Design review: a minibinder against L-rhamnose mutarotase

A cysteine set between two glycines in a loop marks this site on L-rhamnose mutarotase from Victivallis, with a helical stretch of the target alongside. The binder is a helical miniprotein of 83 residues. Every structure and outcome here is a computed view of the interface, and none is a laboratory measurement.

Target sequence: MRNAFLLKLRPGCAEEYRRRHAAIWPDMLRALRNAGVADYTIWLDSRSGTLFAQRIVAAPERLDALRRDPVFQRWQESMAELLEPDPDGCGPSTVPLEELFHLD

Starting binder: VTEEFIQFLSDGLGTSDTQVRRFLERKGISVENLDSIRRAYRTNPSFRRIFRRAVRNLAAERGIRSRSGRRRLSRRRARRFFQ

Computed backbone of the complex, before any changes:
């Protein structure tokens, strides 16, 4: 199943965001793979600071469990300063997207 | 009380204790004792929303586990912070 969502970078954080993902922790990659995440791509609209994330979710239950994985939580914590927070919640502002069309 | 309450929120929201602490700090919310938690619930809409979400999520987690597990725990944990 394909899954997509938006995030928002804080002003001036695009290069650091790119750099940190280029050096993504091996344990974080392993955690994503073990959760059934594949084809994970993050796109940036540099004019707005909007990030578009897209991934394949093979195991929704394991992906949901990833939120409580200590490696995932440390990664999210390390990245928190680069992202606009959810004003009414914990963690970054996220906008889930609806898939309208797909062609293999 | 504080640490236990923070764990209750982080578990229910599926996030870390650190992210919960950042939210509380950003909103200027104290959770050092039960009175402060109850006050926050009465006066802060964002706090109310995440608290209710945590309760809802913990109550909904009953899939593979025994029926007495997470649902009973979420009720007990929530009641500890109200009345």
């Amino acid at each position: 199943m394909r899954n997509a969502f938006l995030l928002k970078l804080r002003p001036g954080c695009a290069e650091e965001y790119r750099r940190r993902h280029a050096a993504i922790w091996p344990d974080m990659l392993r955690a994503l793979r073990n959760a059934g995440v594949a084809d994970y791509t993050i796109w940036l609209d540099s004019r707005s600071g909007t990030l578009f994330a897209q991934r394949i979710v093979a195991a929704p239950e394991r992906l949901d469990a990833l939120r409580r994985d200590p490696v995932f939580q440390r990664w999210q914590e390390s990245m928190a300063e680069l992202l606009e927070p959810d004003p009414d919640g914990c963690g970054p502002s996220t906008v889930p997207l609806e898939e309208l069309f797909h062609l293999d | 009380v504080t640490e236990e309450f923070i764990q209750f929120l982080s578990d229910g929201l599926g996030t870390s204790d650190t992210q919960v602490r950042r939210f509380l700090e950003r909103k200027g919310i104290s959770v050092e004792n039960l009175d402060s938690i109850r006050r926050a619930y009465r006066t802060n809409p964002s706090f109310r929303r995440i608290f209710r979400r945590a309760v809802r999520n913990l109550a909904a987690e009953r899939g593979i586990r025994s029926r007495s597990g997470r649902r009973r725990l979420s009720r007990r944990r929530a009641r500890r912070f109200f009345q």

At the start, binder L13 and F23 lie against target C90, binder R26 and K27 hydrogen bond to the backbone of that loop, and binder T15, T18 and R22 reach target Q73 and E77.

1. Per the model, R49P with I50K probably impairs recognition of the target. Both helix 4 residues originally graze target D88, and I50 also G89 and C90, but the mutant has no reliable placement. Proline may disrupt the helix, or lysine may sit poorly by the cysteine; the pair cannot separate these.

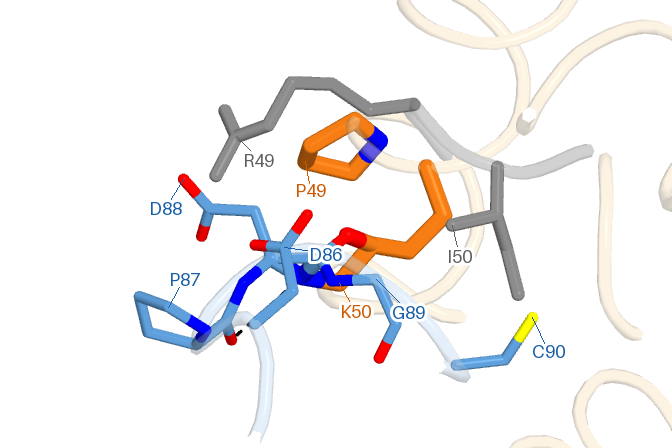
Binder edits R49P and I50K near target D88, G89 and C90, with old side chains gray, new ones orange and target residues blue. These views use one predicted model apiece and draw its polar contacts as dashes; a bond that most other predictions lack is treated as absent in the text.

2. Following G14L, predicted binding is reduced. G14, in the loop after the binder's first helix, only brushes target R67, yet with leucine the complex becomes uncertain. The turn may need glycine's backbone freedom, or lack room for a side chain.

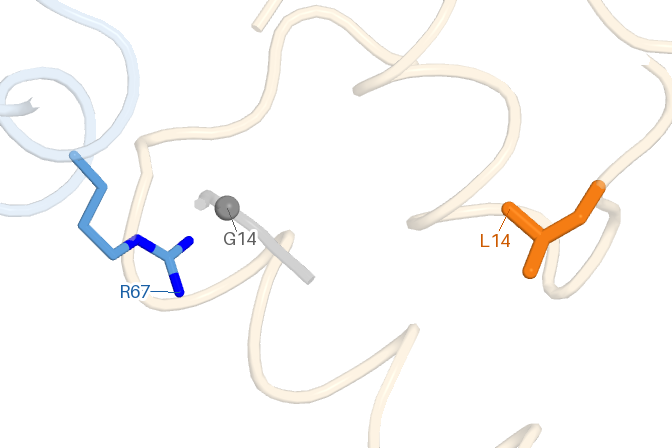
G14L beside target R67, with the mutant laid onto the earlier design's pose.

3. The predicted affinity of the S16A mutant, set against the running best, comes out behind. The loop serine lightly touches target Q73, and removing its hydroxyl leaves no dependable binding mode. So faint a contact does not explain the loss.

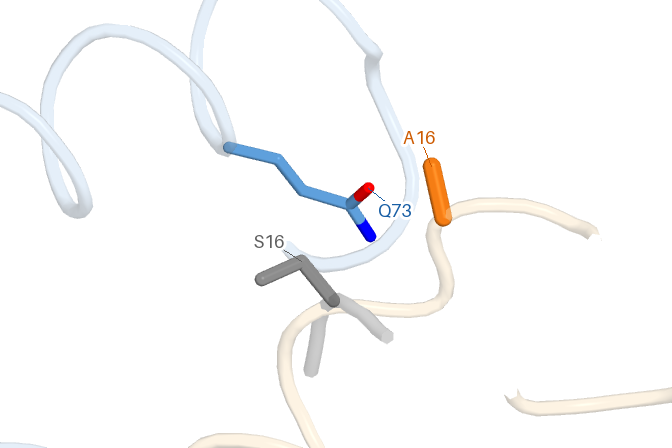
S16A beside target Q73, with the mutant laid onto the earlier design's pose.

4. Per the model, R67A in binder helix 5 probably leaves recognition intact. Neither arginine nor alanine makes a lasting target contact, so this side chain appears dispensable. The edit is not kept.

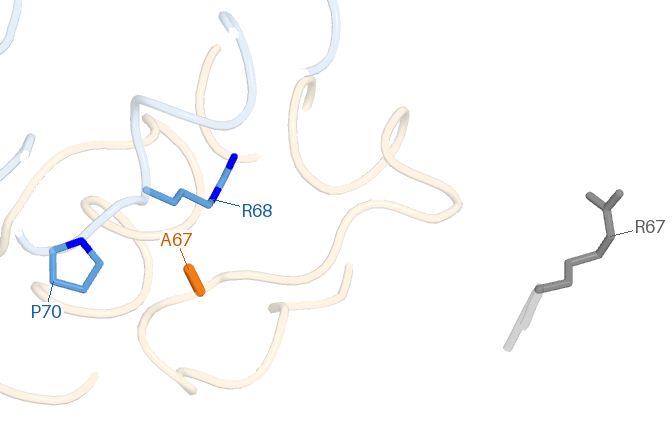
Binder R67A near target R68 and P70, with the old binder laid onto the new pose.

5. Following F23L with R70Q, modelled binding is weaker. Binder F23, in helix 2, covers target G89 and C90, while binder R70 sits near the like charge of target R68. The mutant cannot be placed with confidence. Losing the flat ring over the loop is a plausible cause, though neither edit is isolated.

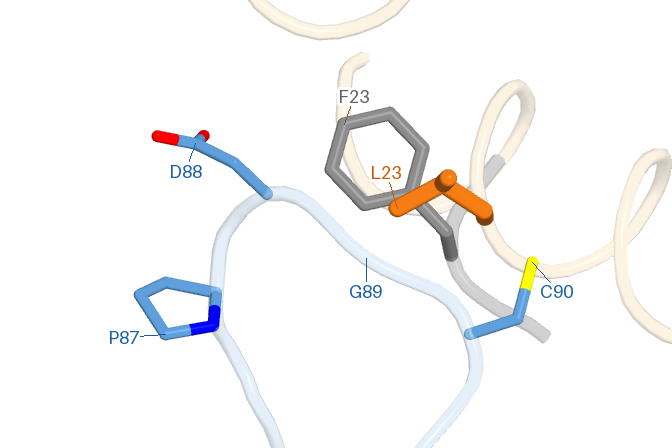
F23L beside target P87, D88, G89 and C90.

6. The computed affinity of the R70K mutant comes out even with the running best. The lysine in helix 5 no longer stays near target R68 or any other target residue, suggesting that the original repulsion costs little. The starting design stands.

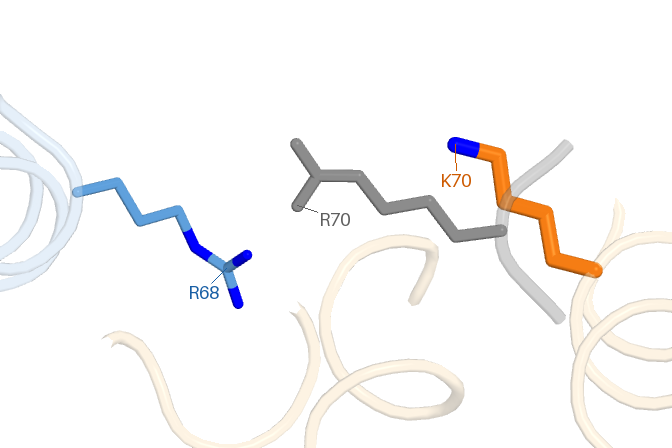
Binder R70K near target R68.

7. Per the model, R26I probably impairs recognition. This helix 2 arginine rests on target P85 and hydrogen bonds to the backbone of D86 and G89. Isoleucine is shorter and has no side-chain donor, which likely explains why the mutant finds no settled position.

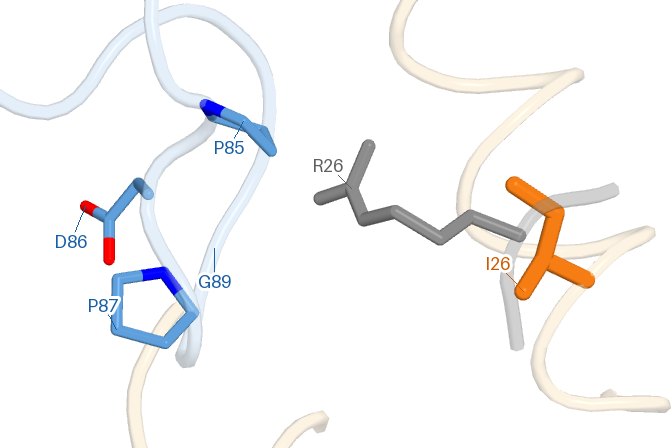
R26I beside target P85, D86, P87 and G89.

8. Following G14L with S16A, predicted binding is reduced. The light touches on target R67 and Q73 give way to an uncertain complex, as with each loop edit alone. Neither compensates for the other.

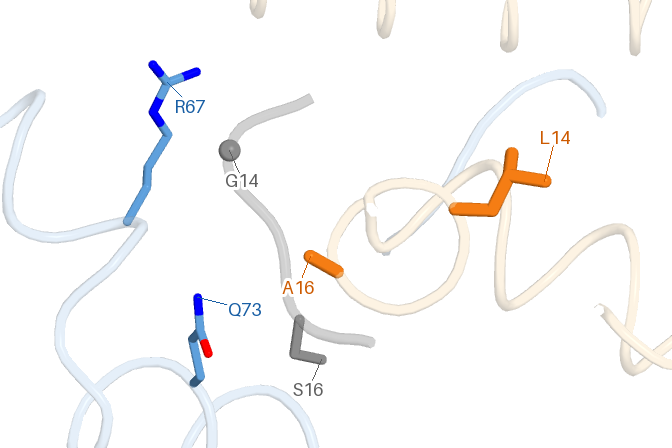
G14L and S16A beside target R67 and Q73, with the mutant laid onto the earlier design's pose.

9. The predicted affinity of the T15I and S16A mutant comes out ahead, and it becomes the running best. T15 makes a backbone hydrogen bond to target Q73; I15 instead lies against C90 and P92, while A16 nestles against F72, Q73 and Q76. The binder shifts, bringing its Q7 onto target R68 and its D11 near the like-charged D64. It gives up the contacts of binder R26 with P85, K27 with P87 and E61 with R68. Since S16A alone falls behind, isoleucine probably enables a fit that suits alanine, although T15I is not tested alone.

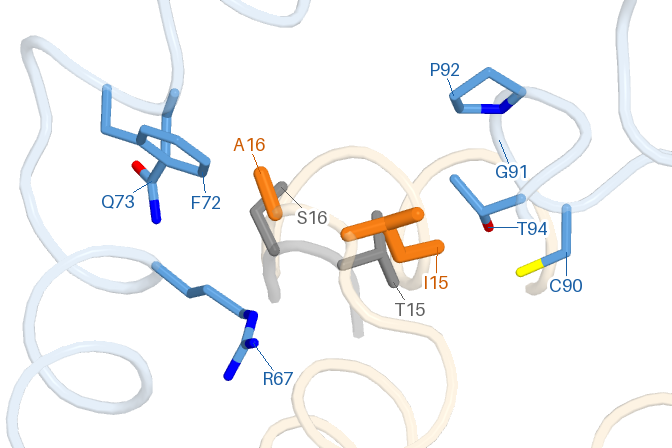
T15I and S16A among target F72, Q73, C90 and P92, with the old binder laid onto the new pose.

10. Per the model, E61D probably leaves recognition intact. This helix 4 position has already lost its salt bridge to target R68, and neither acid now holds a target contact, so shortening it appears immaterial. E61 stays.

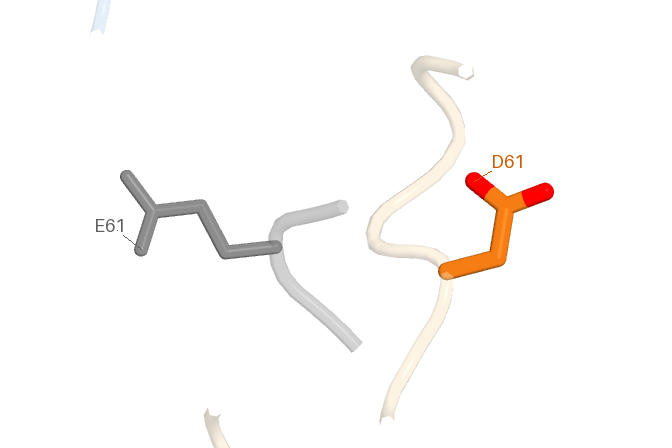
Binder E61D, with the old binder laid onto the new pose and no target residue close enough to draw.

11. Following G14S, predicted binding is sharply reduced. Glycine still just skims target R67, and the serine mutant has no trustworthy placement. With a small polar residue failing as well as leucine, the loop likely needs glycine itself, for its conformation or for a very close approach.

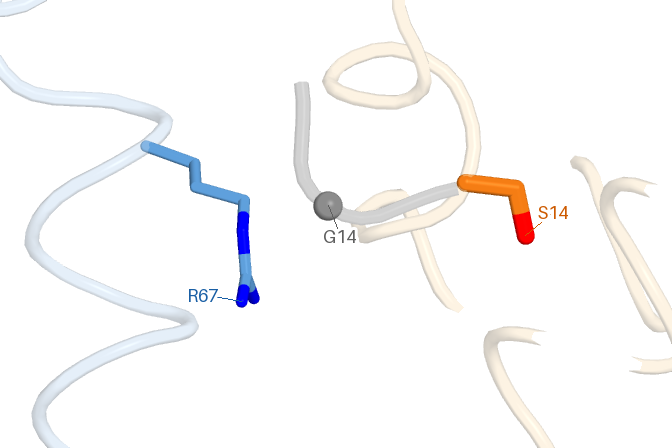
G14S beside target R67, with the mutant laid onto the earlier design's pose.

12. The modelled affinity of the A16E mutant comes out far behind. Alanine's methyl group fits against target F72, Q73 and Q76, and glutamate leaves the complex unresolved. A longer, charged side chain probably crowds this spot and is costly to bury beside an aromatic ring.

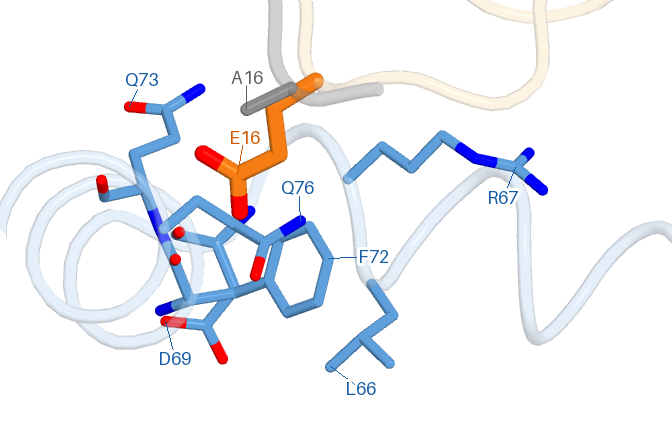
A16E among target R67, F72, Q73 and Q76, with the mutant laid onto the earlier design's pose.

13. Per the model, L13F with R26N probably impairs recognition severely. In the running best, binder L13 in helix 1 makes a backbone hydrogen bond to target T94, and binder R26 bonds to the backbone of G89. The mutant's binding mode is unclear. Asparagine may fall short of the loop, in keeping with R26I, but the bulkier phenylalanine could also be responsible.

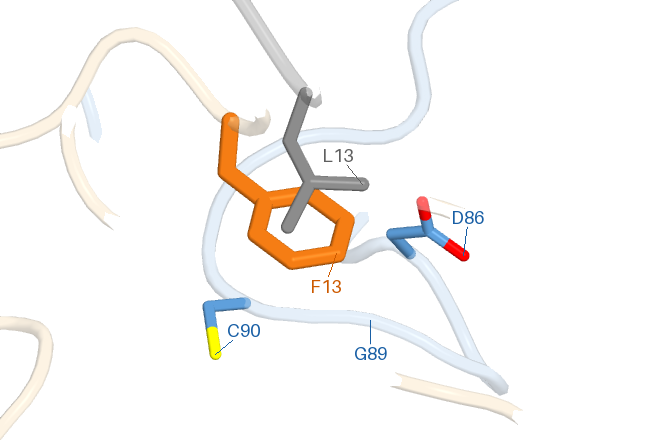
L13F near target D86, G89 and C90.

14. Following A16L, computed binding is reduced. Alanine's fit against target F72, Q73 and Q76 is replaced by no convincing arrangement. Leucine is uncharged, so its failure alongside glutamate points to limited space, with charge perhaps an added penalty.

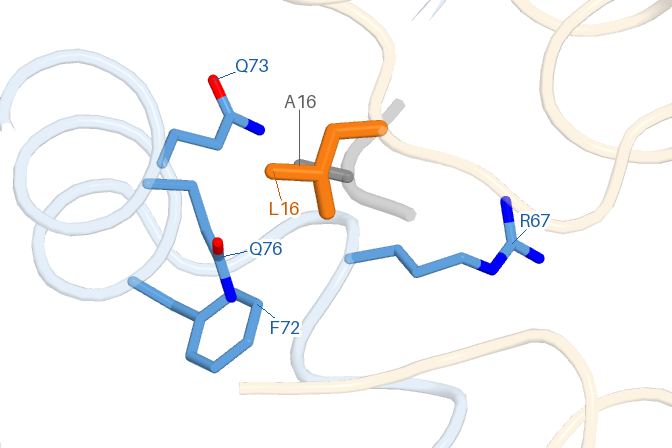
A16L among target R67, F72, Q73 and Q76.

15. The predicted affinity of the Q7H mutant comes out ahead, and the edit is carried forward. Histidine in helix 1 keeps glutamine's packing and backbone hydrogen bond with target R68 and adds a further hydrogen bond to it. Binder D17 also gains a backbone-to-backbone bond with target R67, while binder I15 leaves P92 and binder N57 leaves P96. A ring that can both lie against arginine and accept a hydrogen bond plausibly suits this edge.

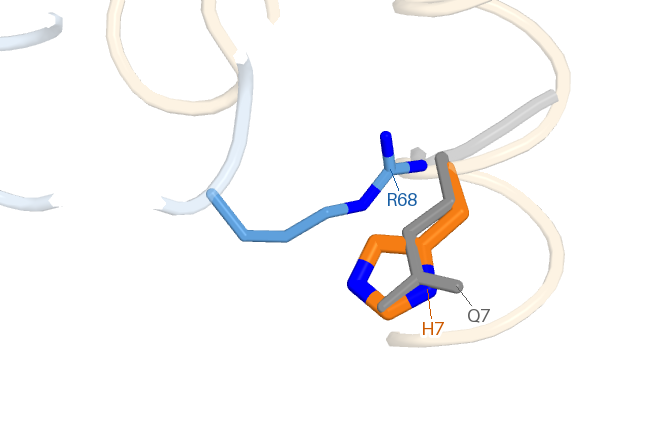
Q7H beside target R68.

16. Per the model, Q19F probably enhances recognition greatly, and it is kept. Glutamine in helix 2 touches only target G91, whereas phenylalanine spans Q76, E77 and A80 on the helix and G91 and P92 on the loop. Binder T18 gains hydrogen bonds to Q73 and E77, though H7 loses its backbone bond to R68. The ring seems to fill the gap between helix and loop, burying surface that glutamine leaves open.

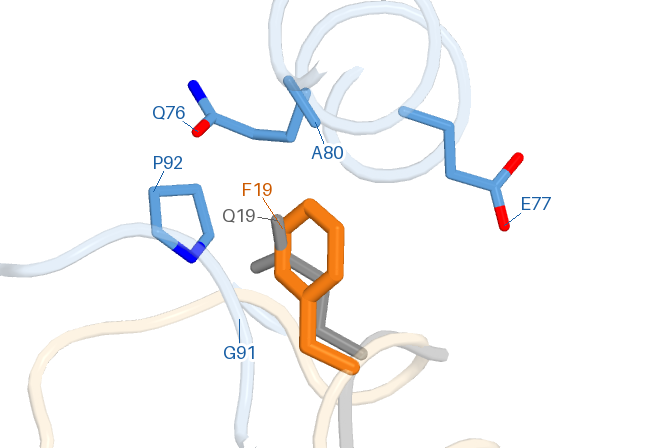
Q19F among target Q76, E77, A80, G91 and P92.

The best design overall carries Q7H, T15I, S16A and Q19F. It has a confidently modelled interface and is predicted to bind far better than the start.

Final binder: VTEEFIHFLSDGLGIADTFVRRFLERKGISVENLDSIRRAYRTNPSFRRIFRRAVRNLAAERGIRSRSGRRRLSRRRARRFFQ

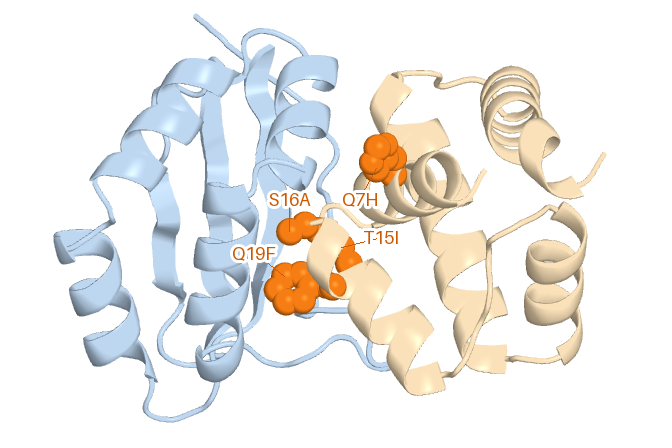
The final complex, with the target pale blue, the binder pale orange and side chains that differ from the start as orange spheres.

The predictions favor a nonpolar center that joins the target's helix to its cysteine loop. That means an aromatic ring at binder position 19, between target A80 and P92, and a side chain as small as alanine at 16, against F72, paired with isoleucine at 15. Binder L13, I15, F23 and I50 surround target C90, and position 14 is best left as glycine.

Around that center, the favored design uses polar partners. Binder H7, D11 and D17 meet target R68, T18 bonds to Q73 and E77, and R26 reaches the backbone of G89. Binder R49 and R53 pair with target D88, and R53 also with D86, though neither arginine is tested alone. The models argue against a side chain at binder 14, bulk at 16 and shorter replacements for R26, and less certainly against the paired changes involving L13, F23, R49 and I50. The edits tried at binder 61, 67 and 70 alone make little predicted difference.